# A nanobody against the helical face of a HicB-like antitoxin

The surface this nanobody covers is mostly helical, with acidic side chains set among hydrophobic ones and a short stretch of strand alongside. It belongs to a bacterial protein containing a HicB-like antitoxin domain, of the kind found in toxin-antitoxin systems. All structures and binding effects described here are computed, and none has been measured.

Target sequence: MRYTVIIEKGKTSYGAYVPDLPGCVAVAETEEDVTTLIKEAIEFHIEMIKEEGKHIPKRKTKFLELEVA

Starting nanobody (VHH) sequence: DVQLVESGGGLVQPGGSLRLSCAASGFTFSKASLGWFRQAPGKEREFIGFINAKIGRTVYAVSEKGRFTISRDNSKNTLYLQMNSLRPEDTAVYYCMAKLQDPGSDNPDDFTLYWGQGTLVTVSS

Folding the sequences together gives this model.
């Protein structure tokens, strides 16, 4: 299954979050590390939802870039 | 064969601190990703955070606002959750988790998550 991940670069670190999984976040000093951490955060969140017997949220977000003047 | 046993729960006053322990056995502790979650009465389970096995970095849920610290001691096969500035809304059963690569697989996407039985923390108001 696939989820949209948003990565934001700060002054000293990278933040990542998953719009379709509220509360699923990670922070690291490099993009590579934050990507590894957010993937594992998704895995923990999905298993927690399964253990509750709840419907796993499907991806409802899409990445789009629009050029403006 | 995999066991996770939480301990250290109990009654604590608001503003107090508590350290939870999760004793692990039946797997190579230093190679597992390890985490905590909780469930308050009548609420959904809430993720607290985890330590990634390879990077060794800790990820926390935003709701903690820096009050909780996750750590581990590989020599004692024990995961910890240090909770400070406790509030009545922190009352919950706290569970530890371990992510293990499936036996006999070289694929890191072949894993199983294990859960402990939980330890109750009550913060009286």
């Amino acid at each position: 299954m696939r989820y949209t991940v948003i990565i934001e670069k700060g002054k000293t670190s990278y933040g990542a979050y998953v719009p379709d999984l509220p509360g699923c976040v990670a922070v690291a000093e490099t993009e590579e590390d934050v990507t590894t951490l957010i993937k594992e955060a998704i895995e923990f969140h999905i298993e927690m939802i399964k253990e509750e017997g709840k419907h796993i949220p499907k991806r409802k977000t899409k990445f789009l870039e629009l050029e403006v003047a | 064969d995999v066991q996770l046993v939480e301990s250290g729960g109990g009654l604590v006053q608001p503003g107090g601190s508590l350290r939870l322990s999760c004793a692990a056995s039946g797997f190579t502790f230093s190679k597992a990703s390890l985490g905590w979650f909780r469930q308050a009465p009548g609420k959904e389970r809430e993720f607290i955070g985890f330590i990634n096995a390879k990077i060794g970095r800790t990820v926390y849920a935003v709701s903690e606002k820096g009050r909780f610290t996750i750590s581990r001691d590989n020599s004692k096969n024990t995961l910890y959750l240090q909770m400070n500035s406790l509030r009545p809304e922190d009352t919950a059963v706290y569970y530890c988790m371990a992510k293990l690569q499936d036996p006999g697989s070289d694929n890191p996407d072949d894993f199983t998550l294990y859960w402990g039985q939980g330890t109750l923390v009550t913060v009286s108001s």

Numbering is sequential along each chain and follows no antibody scheme. Each design makes one replacement in the template, meaning the best binder so far, and is compared with it. Target residues are always labelled as such, and all others belong to the binder.

## The middle of the helix and its flanks

K99Y replaces a CDR3 lysine that lies against target E40 and F44 and forms salt bridges with target E40 and E43. For K99Y, predicted binding to the target is lower. The model cannot place this design reliably, so its contacts are unknown, but losing a positive charge beside the glutamates is a likely cost.

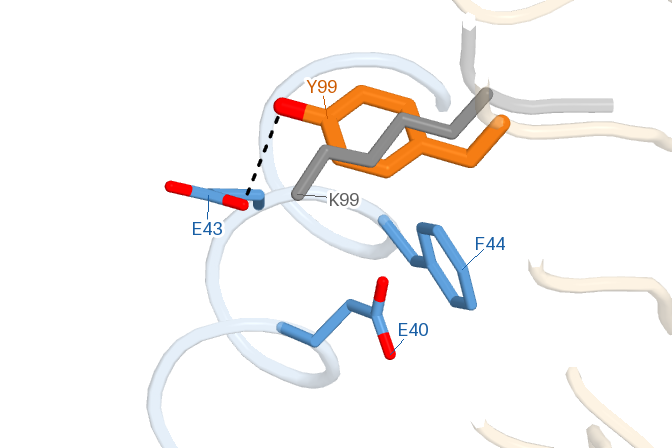
K99Y is shown with the old side chain in gray, the new one in orange, and target E40, E43 and F44 in blue. Here and below, any dashes link polar atoms that lie close in one sampled model; some don't hold up in repeat predictions, and the text doesn't count them.

In CDR2, N52M changes an asparagine that touches target L37 and hydrogen-bonds to target E40. With N52M, the binder's modelled hold on the target loosens. No dependable structure emerges, though methionine is longer and cannot donate that hydrogen bond, which may explain the loss.

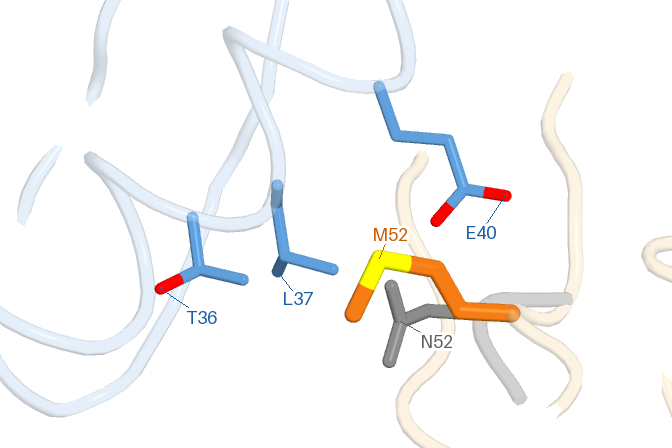
N52M is shown beside target T36, L37 and E40.

Nearby, F50 rests its ring on target E40, A41 and F44. Built from the template, the F50I variant is predicted to be the weaker binder. Its placement is uncertain, but a shorter, branched side chain probably cannot cover the same surface as a flat ring.

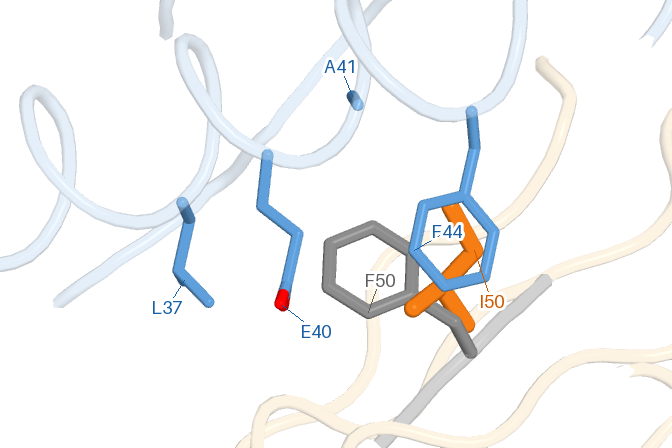
F50I appears with target L37, E40, A41 and F44.

R57I replaces a CDR2 arginine that forms a salt bridge with target E29 and leans on target L37. It would seem that R57I leaves predicted affinity about where it was, and the template keeps arginine. Isoleucine retains the contact with target L37 without the salt bridge, suggesting that the charge pair is dispensable.

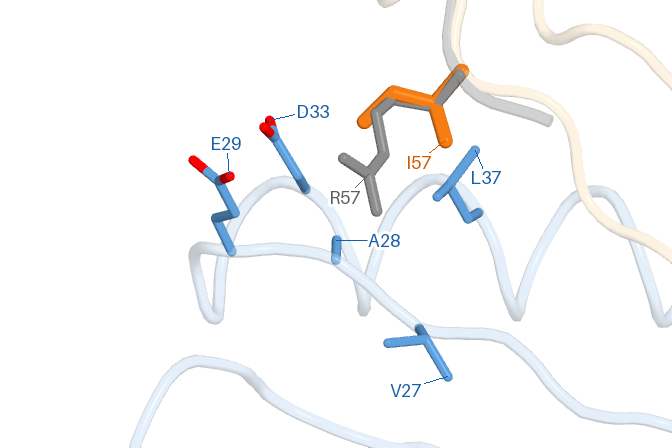
R57I is shown near target E29, D33 and L37.

F50H returns to the ring lying on target E40, A41 and F44. For F50H, computed binding is roughly steady, so phenylalanine stays. Histidine keeps those contacts, touches target L37, and hydrogen-bonds to that residue's backbone and to target E40. Elsewhere, F47 gains target A41 but loses target M48, and S33 and R45 shed some packing. A flat ring may be what matters here, with the new hydrogen bonds bringing no net benefit.

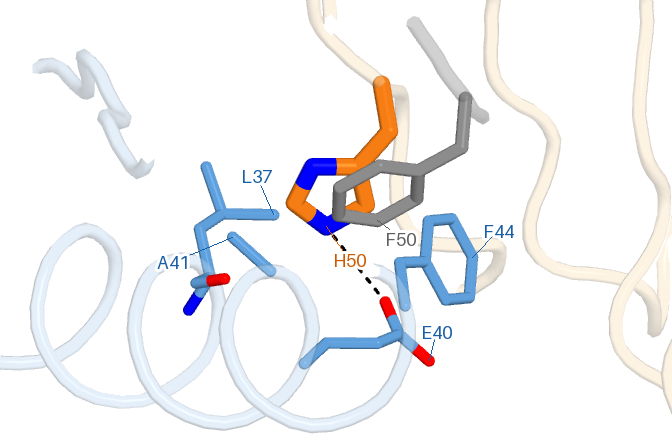
F50H is drawn among target L37, E40, A41 and F44.

In CDR3, D109W replaces an aspartate that pairs with target K39 but also sits near the like charge of target E43. With D109W, the predicted hold loosens. The complex is too uncertain to inspect, but the lost salt bridge and added bulk plausibly outweigh any relief from repulsion.

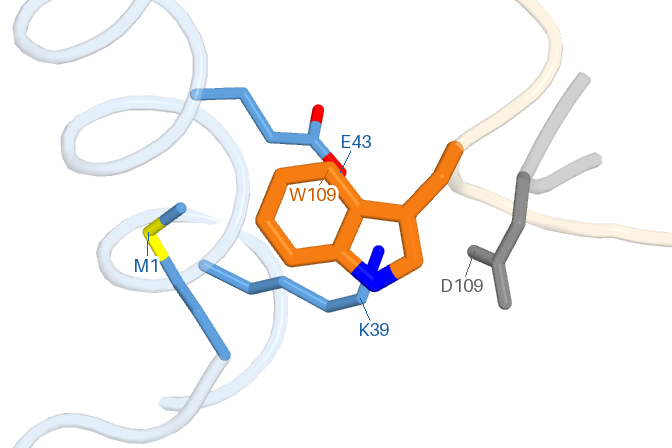
D109W appears with target M1, K39 and E43.

N52H puts a ring in place of the amide that meets target L37 and E40. Made from the template, this variant is expected to bind more weakly. It yields no trustworthy arrangement. Histidine can donate a hydrogen bond, but perhaps not from the position that asparagine reaches.

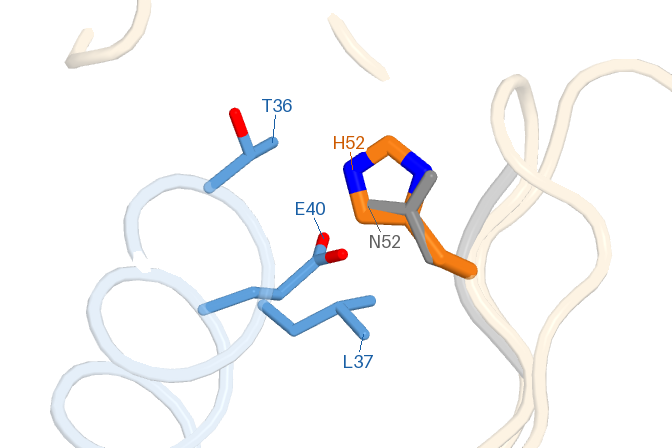
N52H is shown next to target T36, L37 and E40.

## CDR2 and the neighbouring CDR1

I55L alters a CDR2 side chain that sits against target D33, T36 and L37. It would seem that I55L leaves predicted affinity higher, and this design becomes the template. Leucine touches the same residues, so the contacts alone do not explain the gain. Moving the branch farther from the backbone may allow an easier fit.

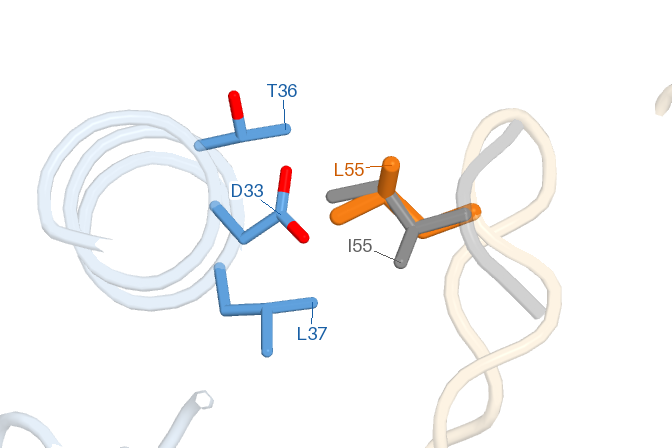
I55L is drawn with target D33, T36 and L37.

G35Y adds a side chain in CDR1, where glycine only grazes target F44. For G35Y, predicted binding is much lower. The model finds no convincing way to seat the binder. Glycine probably leaves room for target F44, and tyrosine would crowd that space.

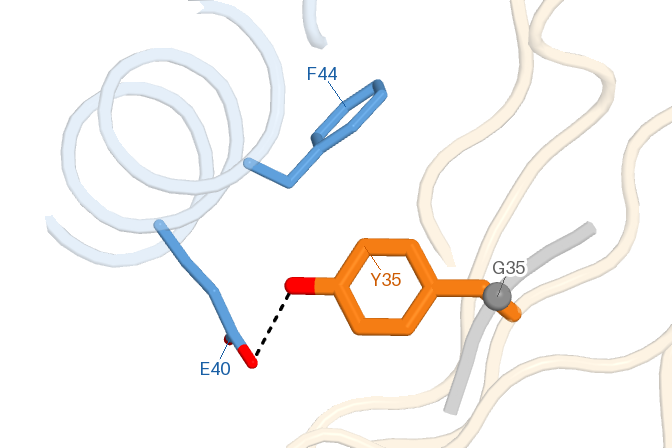
G35Y appears beside target E40 and F44.

F50A trades the ring that meets target E40, A41 and F44 for a methyl group. With F50A, the computed hold loosens sharply. No reliable contacts can be read, but alanine presumably leaves a hollow that either ring fills and isoleucine partly fills.

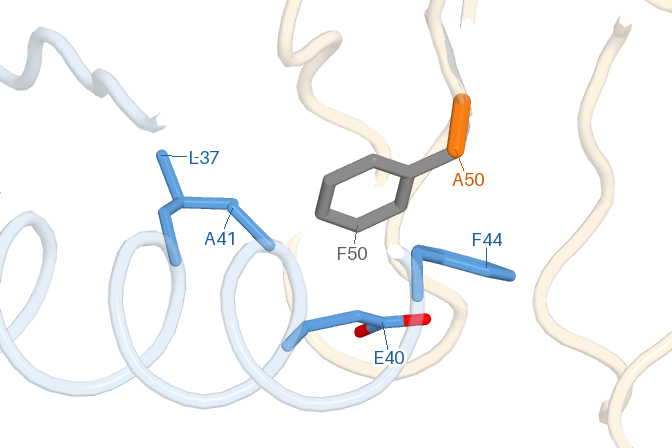
F50A is shown with target L37, E40, A41 and F44.

L55R brings a charge to the position where leucine lies on target D33, T36 and L37. Compared with its template, the L55R variant is the weaker binder in the prediction. Arginine forms a salt bridge with target D33, as R57 now does, but leucine's packing is gone. N52 also loses its hydrogen bond to target E40, and R45 and K99 lose some packing. The added charge pairs apparently do not repay these losses.

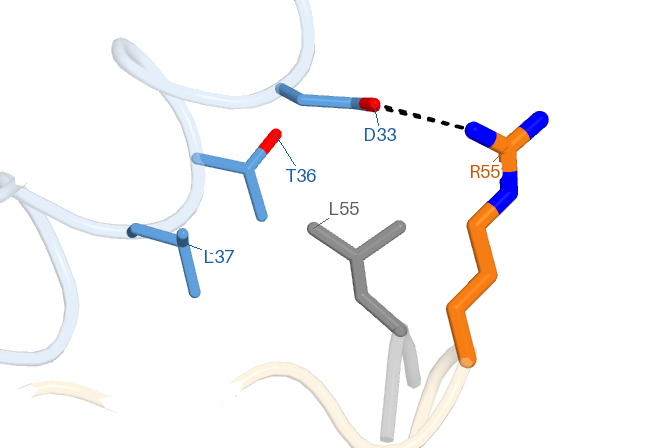
L55R is drawn near target D33, T36 and L37.

N52D turns the amide that touches target L37 and bonds to target E40 into a carboxylate. It would seem that N52D leaves computed affinity lower. The bound geometry is unresolved, but aspartate keeps the shape while swapping a donor for a negative charge, which target E40 would probably repel.

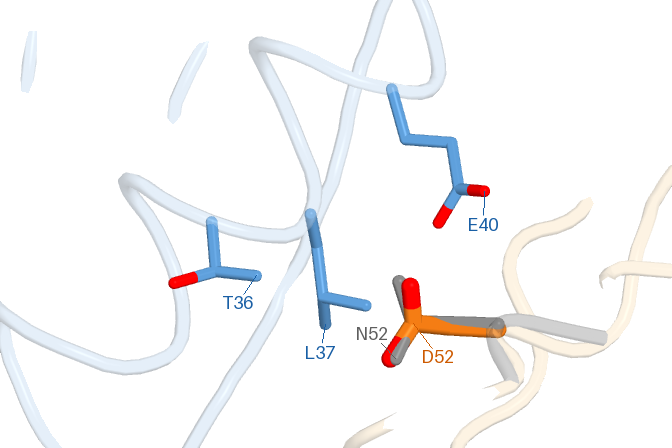
N52D appears with target T36, L37 and E40.

R57L revisits the arginine that pairs with target E29 and rests on target L37. For R57L, predicted binding is higher, and the template now carries I55L/R57L. Leucine keeps target L37 and gives up the salt bridge, while target F44 gains contact with L113 and loses it with S33. Isoleucine brought no gain here, so leucine's shape may matter more than hydrophobicity alone, although the two were tried on different templates.

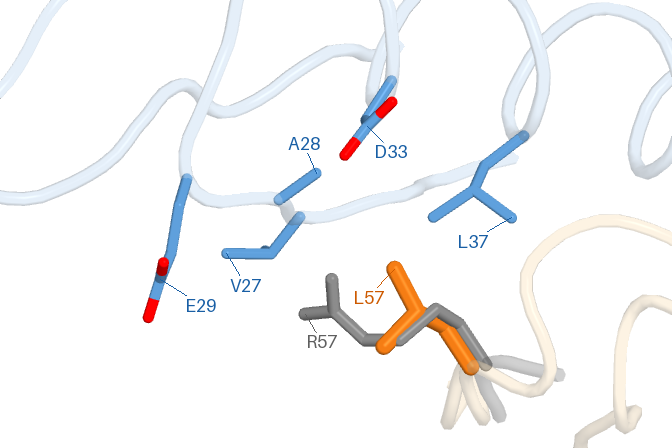
R57L is shown near target E29, D33 and L37.

L55P puts proline in place of the leucine covering target D33, T36 and L37. With L55P, the modelled hold loosens greatly. Proline makes no lasting contact with the target, and among several shifts elsewhere, N52 loses its hydrogen bond to target E40. Its constrained backbone may reshape CDR2, adding to the cost of the missing leucine.

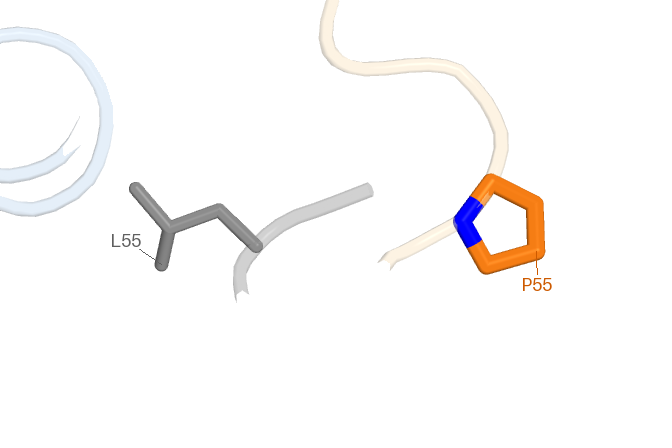
L55P is shown with the old binder laid onto the new pose and no target residue close enough to draw.

## CDR3 and the margins of the site

K99Y is now made on the I55L/R57L template, again replacing the lysine that bridges target E40 and E43 and touches target F44. This variant is predicted to be by far the weaker binder. Once more its position on the target is unclear. A loss on both templates supports the idea that this acidic spot favors a positive charge.

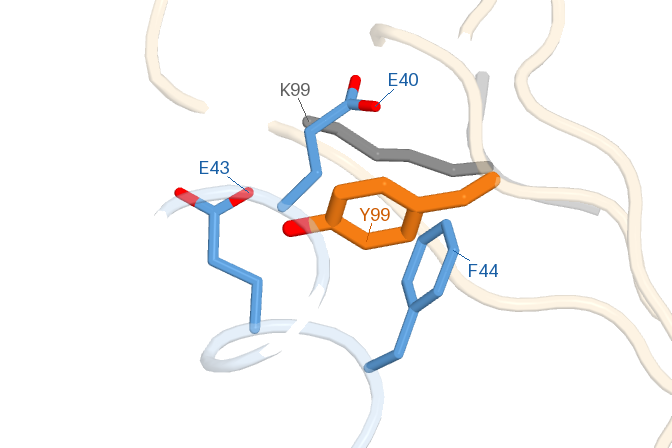
K99Y is drawn with target E40, E43 and F44.

A53G removes a methyl group from a CDR2 residue that just brushes target E40. It would seem that A53G leaves expected affinity lower. Glycine has no persistent target contact, and packing shifts elsewhere, with framework F37 losing target F44. The local contacts explain little, though glycine may make the loop more flexible.

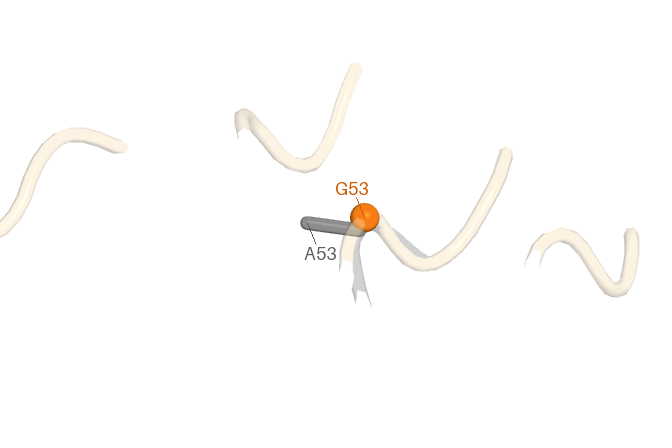
A53G is shown with no target residue near enough to draw.

In CDR3, L113I changes a leucine that lies against target F44 and E47. For L113I, predicted binding is much higher, and the replacement joins the template. Isoleucine keeps only target E47, which W115 no longer touches, but S33 gains target F44 and F47 gains target F44 and M48. The benefit may be indirect, with the new shape letting other residues settle against the helix.

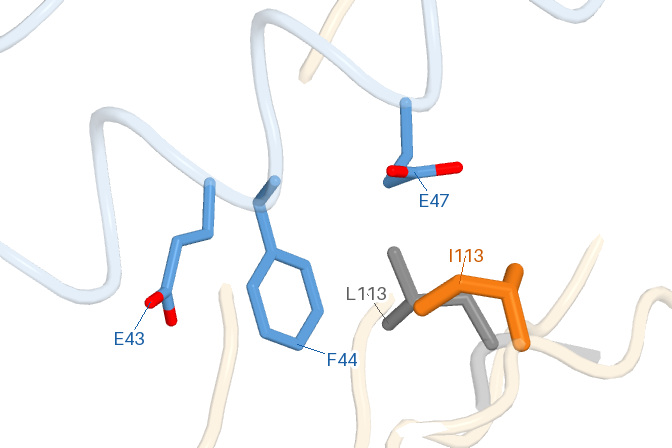
L113I appears beside target E43, F44 and E47.

V59T introduces a hydroxyl where a CDR2 valine spans target A26 on the strand and target L37 on the helix. With V59T, the predicted hold loosens. Threonine keeps target A26 and hydrogen-bonds to the backbone of target V27, but loses target L37. Other losses include the contact of V62 with target V25. Nonpolar packing seems to be worth more here than the added bond.

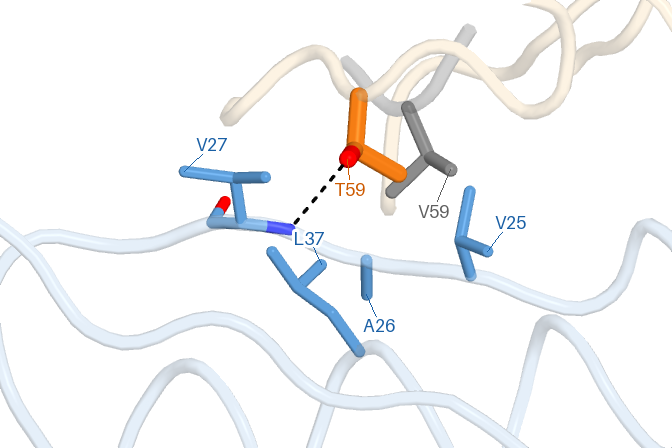
V59T is drawn with target V25, A26, V27 and L37.

D102N neutralizes a CDR3 aspartate that has no stable contact with the target. Built from the template, the variant is computed to be neither clearly stronger nor weaker, and it is not carried forward. Asparagine also stays clear of the target, which probably explains the indifference.

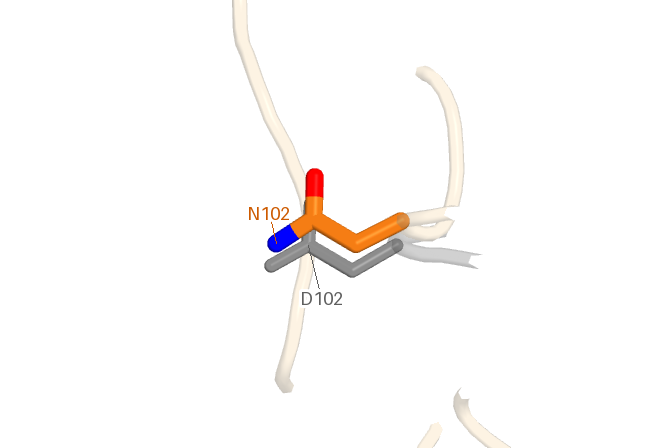
D102N is shown with no target residue within drawing distance.

## What the target surface asks of a binder

The best design overall is I55L/R57L/L113I. It is predicted to bind far better than the start, with moderate confidence in the modelled interface.

Final sequence: DVQLVESGGGLVQPGGSLRLSCAASGFTFSKASLGWFRQAPGKEREFIGFINAKLGLTVYAVSEKGRFTISRDNSKNTLYLQMNSLRPEDTAVYYCMAKLQDPGSDNPDDFTIYWGQGTLVTVSS

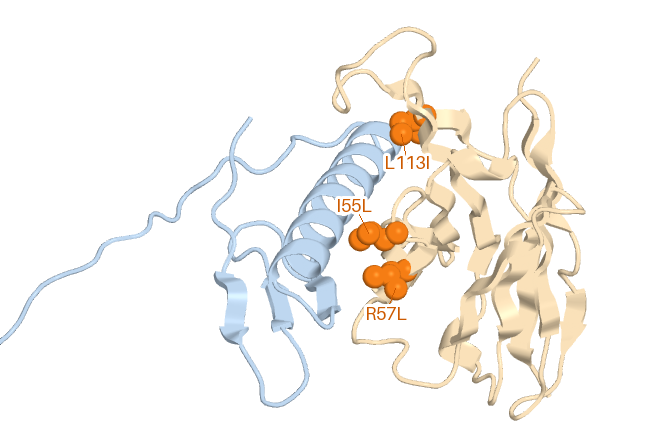
The whole final complex shows the target in pale blue, the binder in pale orange, and the side chains that differ from the start as orange spheres.

The predictions favor close packing around target F44, with a flat ring at binder position 50, glycine over tyrosine at 35, and support from S33, F37, F47 and M97. Beside these, isoleucine is preferred to leucine at 113. Around target L37, they favor nonpolar side chains of particular shapes: leucines at binder positions 55 and 57, and valine at 59.

Among polar contacts, they favor N52 as a hydrogen-bond donor to target E40, K99 facing target E40 and E43, and D109 paired with target K39. They argue against removing the ring at binder position 50, placing glycine at 53 or proline at 55, and trading the packing at 55 or 59 for a new salt bridge or hydrogen bond.